Single substitutions in a minibinder against a ChsH2 C-terminal OB-fold domain-containing protein

The starting design is a helical minibinder of 85 residues that lays its first helix across several loops and strands of the target, a ChsH2 C-terminal OB-fold domain-containing protein from Pseudomonadota. All structures and binding effects described here are model predictions, and experiments might show otherwise.

Target sequence: MIEKSDAPLAHPSLYGAGTEGVPVIFAGRCTHCGRVGFPRQAYGCEACGAHGAALADMDLPADGELISFAEVHRHHGADIDTPFVMAEVRLDGGPLLRATLAPRRAVGLKVGARLRGMLVAGDRPGAALELRFAPVEG

Starting design: GPPKTLRQVLGRISRILQQAQLNPSPEEVGKREAHEVFEEYVKEKGVEEIMKEDDDELIREALREFLEILKDEDPDLYEEFKPYV

Predicted structure:
């Protein structure tokens, strides 16, 4: 995938360009109870209710584990071509998230696979960079 | 488990709405739209005041605005959070 250096991120409040080709994930850590959540927010820790400054910014590398996935063949009005793979990913830092995978088919995917995030232009011309995950060589 | 505080509920709602931005499925489109409206509402009311307020009433006001958006977009979440306001 050839990435254009000046293409905007689709969701810059959620992730950014990292180093060595691995995106950074904008998480937060509750300084009262230690819970790590994604995305970062200051409204209230889901575990203990601490808020505001108690919820510190915490950048995570986009590395994790494949928890579940589904190959999607039909849907209405989306800006993504079908088929695509929707996955639940557990980041090494703790949070769960749902994101698409770079592979468009589920063949060969196994729960437990190591995943690494990458920035991929969306399927439409001129699309912004989306966060997708890909299996890494074990 | 124990009843959640309003702060915990608001944090959970924020996470659900923000993560919907990553999910291209059609059922999440309404949540993405609700997220944009909620963020504009919070900016207009003063995010800093909501973060500092120890009084439940300001937090309940924010939740009521969020619920108005969810009522049509995600009735199950609406029913889940309605009791907290």
């Amino acid at each position: 995938m050839i990435e254009k250096s000046d293409a905007p991120l689709a969701h810059p409040s959620l992730y950014g360009a990292g180093t060595e080709g691995v995106p950074v994930i904008f998480a937060g850590r509750c300084t009262h109870c230690g819970r790590v959540g994604f995305p970062r927010q200051a409204y209230g820790c889901e575990a203990c209710g601490a808020h505001g400054a108690a919820l510190a910014d915490m950048d995570l590398p986009a590395d994790g584990e494949l928890i579940s996935f589904a190959e999607v063949h039909r849907h209405h009005g989306a800006d993504i071509d079908t088929p695509f793979v929707m996955a639940e990913v557990r980041l090494d830092g703790g949070p769960l998230l749902r994101a698409t995978l770079a592979p468009r088919r589920a063949v060969g995917l196994k729960v437990g696979a190591r995943l690494r995030g990458m920035l991929v232009a969306g399927d439409r011309p001129g699309a912004a960079l989306e966060l997708r995950f890909a299996p890494v060589e074990g | 488990g124990p009843p959640k505080t309003l702060r915990q509920v608001l944090g959970r709602i924020s996470r659900i709405l923000q993560q919907a931005q990553l999910n291209p499925s059609p059922e999440e489109v309404g949540k993405r739209e609700a997220h944009e409206v909620f963020e504009e509402y919070v900016k207009e009311k003063g995010v800093e005041e909501i973060m500092k307020e120890d009084d439940d009433e300001l937090i309940r006001e924010a939740l009521r605005e969020f619920l108005e958006i969810l009522k049509d977009e995600d009735p199950d979440l609406y029913e889940e959070f309605k009791p907290y306001v």

Early in helix 1, binder Arg7 and Gln8 hydrogen bond to the target backbone, and Arg15 forms a salt bridge with target Glu46. Further along, binder Gln19 lies against target Phe38, Pro39 and Leu97, and binder Leu22 against target Leu14, Tyr15 and Phe38. Residues from three binder helices surround target Tyr43. Each round makes one substitution in the parent sequence, meaning the best design up to that point.

Round 1 introduces Q21K, and the variant is expected to bind about as well as the starting design. Near the end of helix 1, lysine rests against target His11 and Leu14 just as glutamine does. The hydrogen bond to His11 comes from the binder's backbone, so it survives the exchange of side chains. Gln21 is retained.

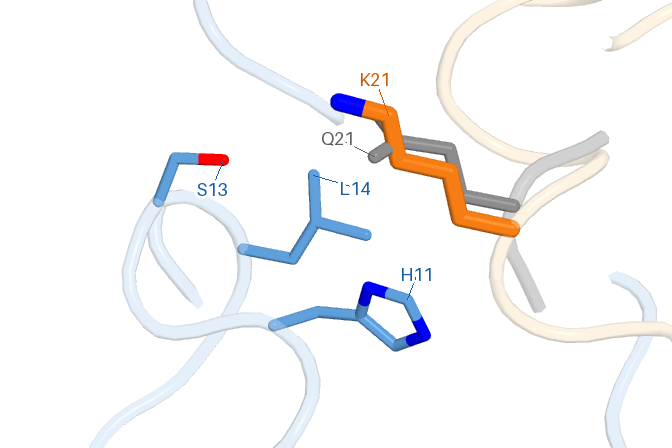
Q21K beside target His11, Ser13 and Leu14, with the old side chain in gray, the new one in orange and target residues in blue. Dashes in these pictures mark polar contacts in a single prediction; the discussion ignores those that don't recur across predictions.

In round 2, G11N leaves predicted binding essentially unchanged. Gly11 in helix 1 only grazes the target, whereas asparagine contacts target Tyr43, Gly44 and Glu46 and hydrogen bonds to the Gly44 backbone. Binder Arg12 also gains a salt bridge to target Glu46, but binder Arg7, Gln8 and Ser14 each lose a packing contact. The gains and losses may cancel, and glycine stays.

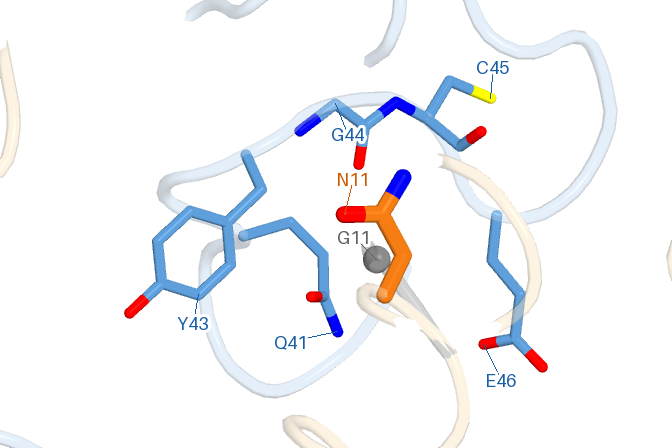
G11N with target Gln41, Tyr43, Gly44 and Glu46.

Q21A, in round 3, is expected to give neither a stronger nor a weaker binder. Alanine keeps the backbone hydrogen bond and packing with target His11 but no longer reaches target Leu14, while binder Arg15 picks up target Pro39. The Leu14 contact therefore seems dispensable at this position. The parent sequence is unchanged.

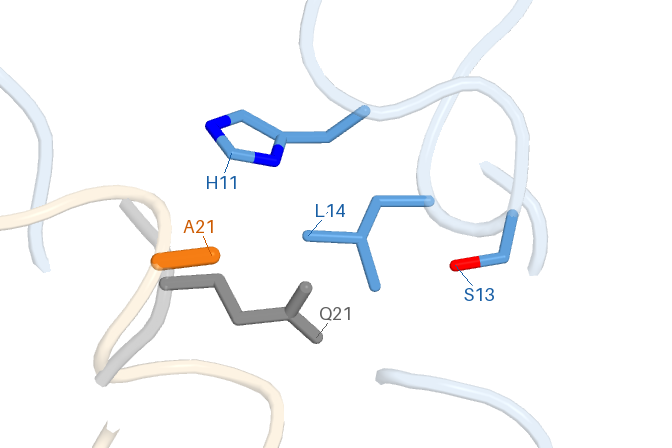
Q21A near target His11, Ser13 and Leu14.

Round 4 tests S14M, which is expected to make a stronger binder. In the middle of helix 1, serine touches target Gln41 and Tyr43, while methionine holds steady contact with Tyr43 alone. A long, flexible, nonpolar side chain plausibly covers an aromatic ring better than a small hydroxyl group does. The S14M variant becomes the parent sequence.

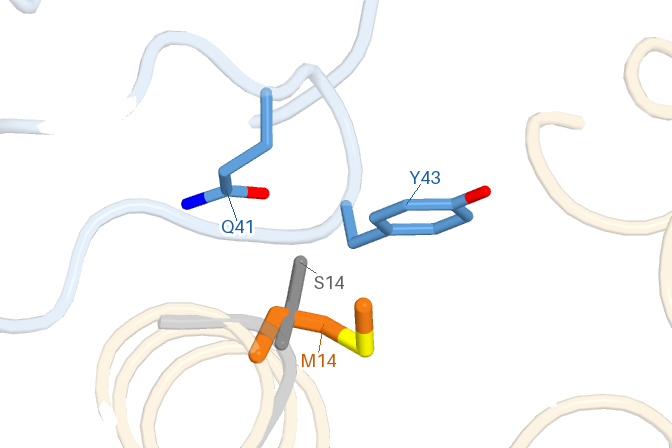
S14M next to target Gln41 and Tyr43.

With M51D in round 5, the design is expected to be a weaker binder. Met51 in helix 3 sits against target Ala42 and Tyr43, and its backbone hydrogen bonds to target His51. Aspartate gives up these interactions and merely brushes His51. Binder Glu48 and Ile50 take over the Ala42 contact and the hydrogen bond, so the likely cost is replacing nonpolar cover on Tyr43 with a charged group. Met51 is kept.

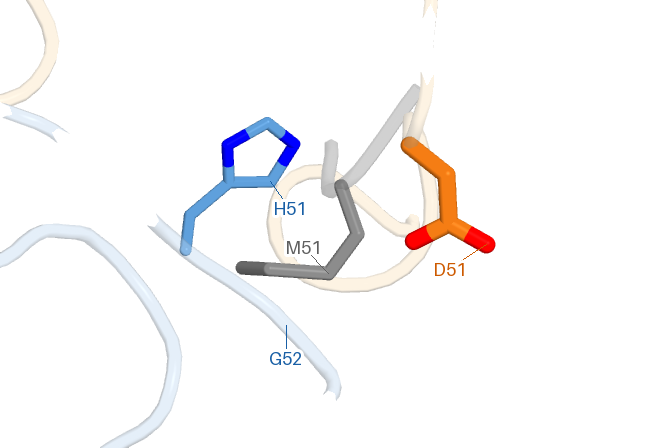
M51D near target His51 and Gly52, with the old binder superimposed on the new pose.

Round 6 makes L22G, and a weaker binder is expected. At the end of helix 1, leucine fits against the hydrophobic patch of target Leu14, Tyr15 and Phe38. Glycine has no side chain to cover it, and neighboring binder Gln21 also loses its packing with target His11 and Leu14. Lost hydrophobic contact is the probable cause, perhaps compounded by glycine's tendency to loosen helices. The substitution is dropped.

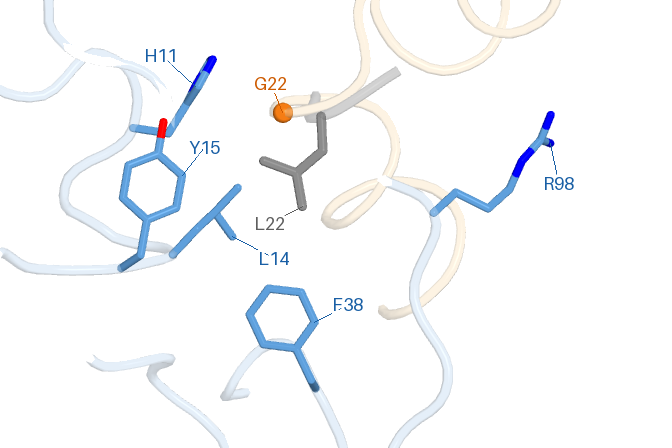
L22G with target His11, Leu14, Tyr15 and Phe38.

The Q21F variant of round 7 is expected to bind much like the parent sequence. Despite its size, phenylalanine repeats the pattern of alanine, keeping both interactions with target His11 and losing target Leu14. An aromatic ring alone appears to add little here, so glutamine remains.

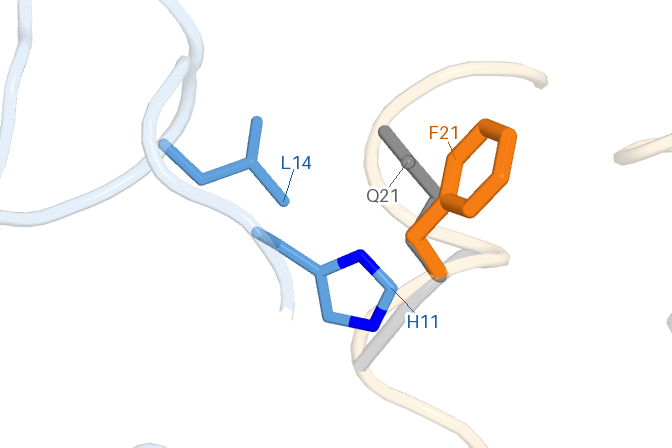
Q21F beside target His11 and Leu14.

In round 8, L10V makes no appreciable difference to predicted binding. Valine is shorter but still reaches target Tyr43 from helix 1, which suggests that either aliphatic residue serves. Binder Met14 gains contact with target Gln41, while binder Gln8 loses its hydrogen bond to target Glu46 and binder Arg15 its packing there. Leu10 stays.

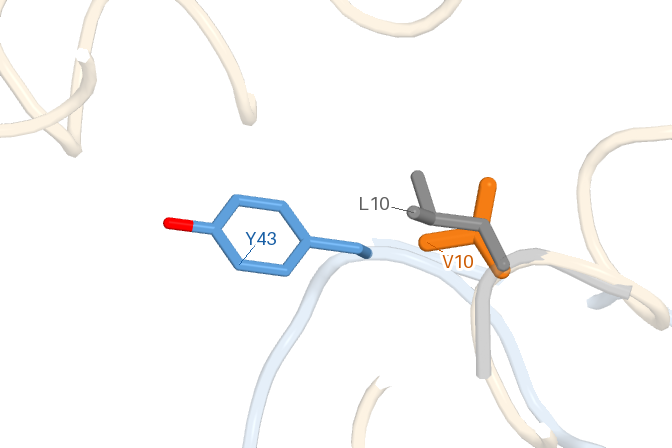
L10V against target Tyr43.

Round 9 brings in Q19K, which is expected to be a weaker binder. From helix 1, Gln19 hydrogen bonds to the backbone of target Phe38 and Leu96 while nestling among Phe38, Pro39 and Leu97. Lysine keeps none of this and only skims target Arg98, and binder Pro24 also loses contacts. An amide can both donate and accept hydrogen bonds, whereas lysine only donates and carries a charge that is costly to bury, which may explain the loss. Gln19 is retained.

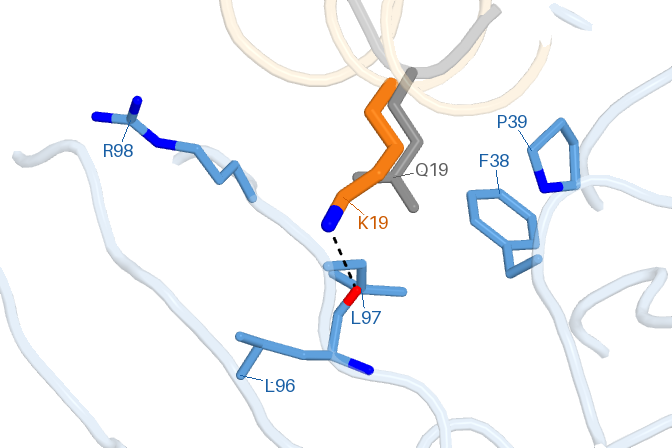
Q19K among target Phe38, Pro39, Leu96, Leu97 and Arg98.

For M51W, in round 10, expected binding is on a par with the parent sequence. Tryptophan loses the contact with target Ala42 and the backbone hydrogen bond to target His51, yet still lies against target Tyr43. Set beside the aspartate result, this suggests that nonpolar contact with Tyr43 is the main contribution of position 51. Methionine remains.

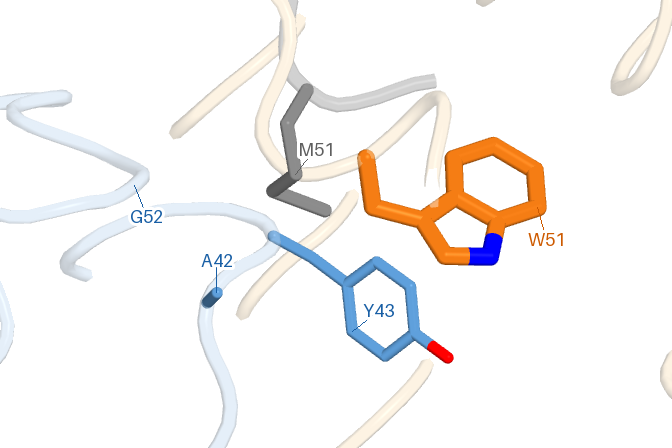
M51W with target Ala42, Tyr43 and Gly52.

Round 11 tests E53W, and the result is expected to be a weaker binder. Glu53, in a binder loop, has only a glancing contact with target His51, and tryptophan makes no lasting contact. Farther away, binder Gln19 loses target Pro39 and binder Pro24 loses a hydrogen bond to target His75, while binder Asn23 and Ser25 gain hydrogen bonds. The local contacts do not explain the outcome, and the substitution is not kept.

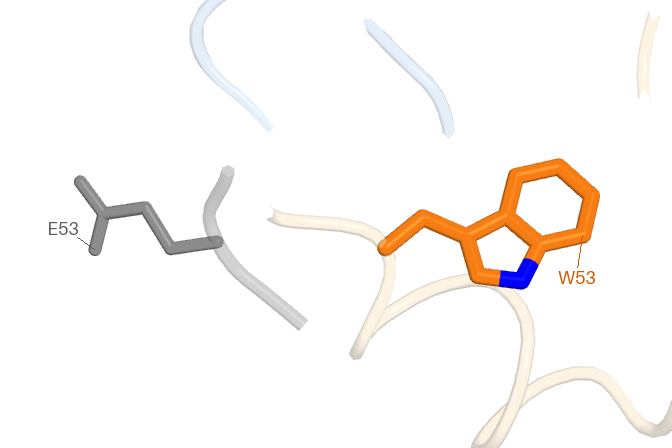
E53W, with the old binder superimposed on the new pose and no target residue close enough to draw.

L22K, in round 12, is expected to give a much weaker binder. Lysine touches target His11 and Leu14 but abandons the rings of Tyr15 and Phe38. Binder Gln19 also loses its hydrogen bond to target Phe38 and its packing with Pro39, and a new salt bridge from binder Glu28 to target Arg98 does not compensate. A charge on this hydrophobic patch seems more disruptive than the gap left by glycine. Leu22 stays.

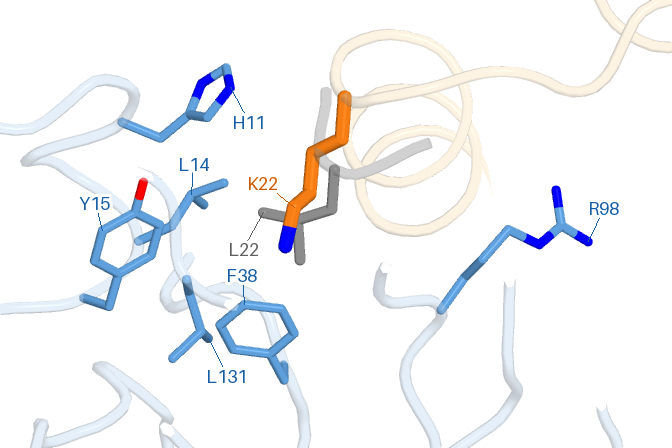
L22K near target His11, Leu14, Tyr15, Phe38 and Arg98.

Round 13 introduces Q21Y, and this variant is expected to be a stronger binder. Tyrosine keeps the backbone hydrogen bond and packing with target His11 and loses target Leu14, exactly as alanine and phenylalanine do. The comparison with phenylalanine points to the hydroxyl group, but the contacts do not show how it helps. Tyr21 joins Met14 in the parent sequence.

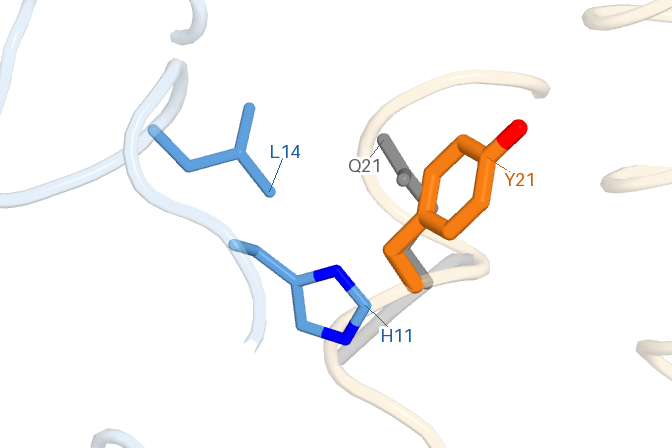
Q21Y beside target His11 and Leu14.

With E53M in round 14, predicted binding holds level. Like tryptophan, methionine gives up the faint contact with target His51 and finds no steady replacement. Removing the glutamate therefore seems harmless in itself, and the E53W result more likely reflects something particular to tryptophan, such as its bulk. Glu53 is retained.

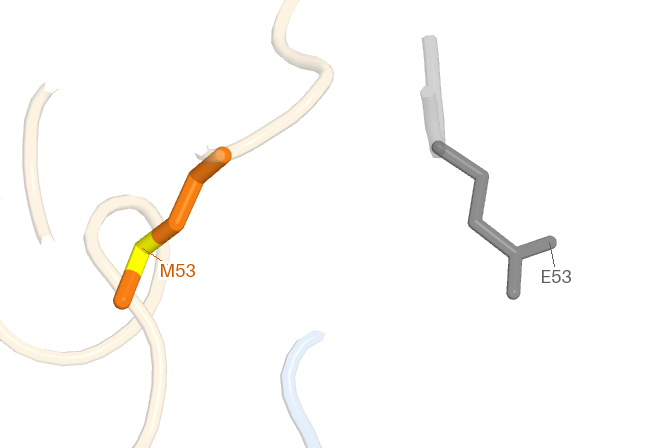
E53M, with the old binder overlaid on the new pose and no target residue within drawing range.

In round 15, Q18T is expected to produce a weaker binder. Gln18 in helix 1 contacts target Pro39, and threonine adds target Leu14 and Phe38. However, adjacent binder Gln19 loses its hydrogen bond to target Phe38 and its packing with Phe38 and Pro39. The branched threonine may gain its contacts by displacing a more valuable neighbor. The parent sequence keeps Gln18.

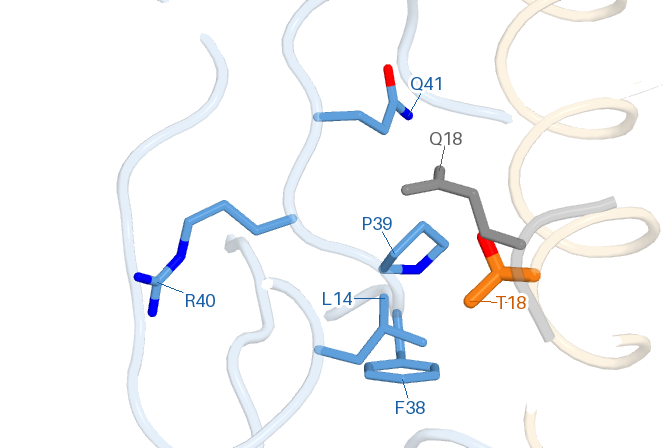
Q18T with target Leu14, Phe38, Pro39, Arg40 and Gln41.

Round 16 makes E39F, which is expected to be a much weaker binder. Neither side chain at this helix 2 position stays in contact with the target. Even so, binder Gln19 loses its hold on target Phe38 and Pro39, while binder Val47 comes against target Tyr43. Replacing a charge with an aromatic ring may shift the binder's helices or its pose, although direct contacts cannot establish this. Glu39 is kept.

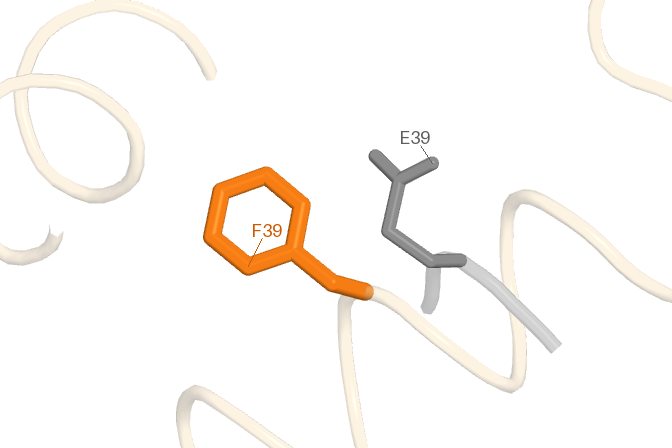
E39F, with the old binder overlaid on the new pose and no target residue near enough to show.

The best design overall is S14M/Q21Y. It is expected to be a much stronger binder than the starting design, and its interface is modelled with confidence.

Final design: GPPKTLRQVLGRIMRILQQAYLNPSPEEVGKREAHEVFEEYVKEKGVEEIMKEDDDELIREALREFLEILKDEDPDLYEEFKPYV

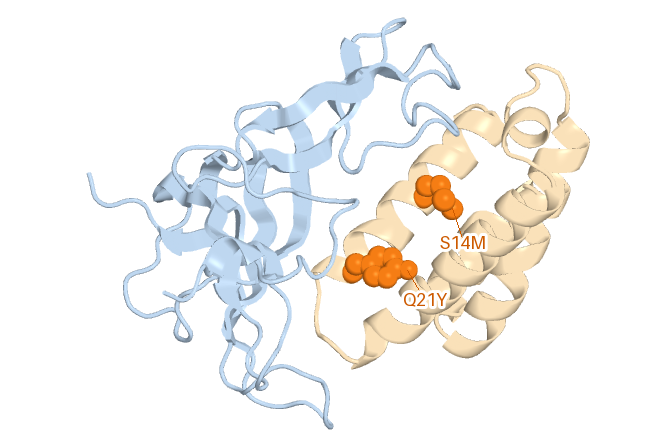
The final complex, with the target in pale blue, the binder in pale orange and the S14M/Q21Y side chains as orange spheres.

Against this target, the predictions favor two hydrophobic contacts with a polar anchor between them. Target Tyr43 is best surrounded by nonpolar side chains, here binder Leu10, Met14, Phe38, Val42, Ile50 and Met51, with valine tolerated at position 10 and tryptophan at 51. The patch of target Leu14, Tyr15 and Phe38 calls for a hydrophobic residue such as binder Leu22. Between these sites, the neutral amide of binder Gln19 hydrogen bonds to the target backbone. Binder position 21, beside target His11, accepts varied side chains, with tyrosine the best of those tried. Binder Arg7, Gln8 and Arg15 supply further polar contacts, though their importance is untested.

The predictions disfavor lysine at binder positions 19 and 22, glycine at 22 and aspartate at 51. They also disfavor threonine at 18, phenylalanine at 39 and tryptophan at 53, each of which comes with lost Gln19 contacts. Even a substitution away from the interface is therefore worth checking for its effect on that anchor.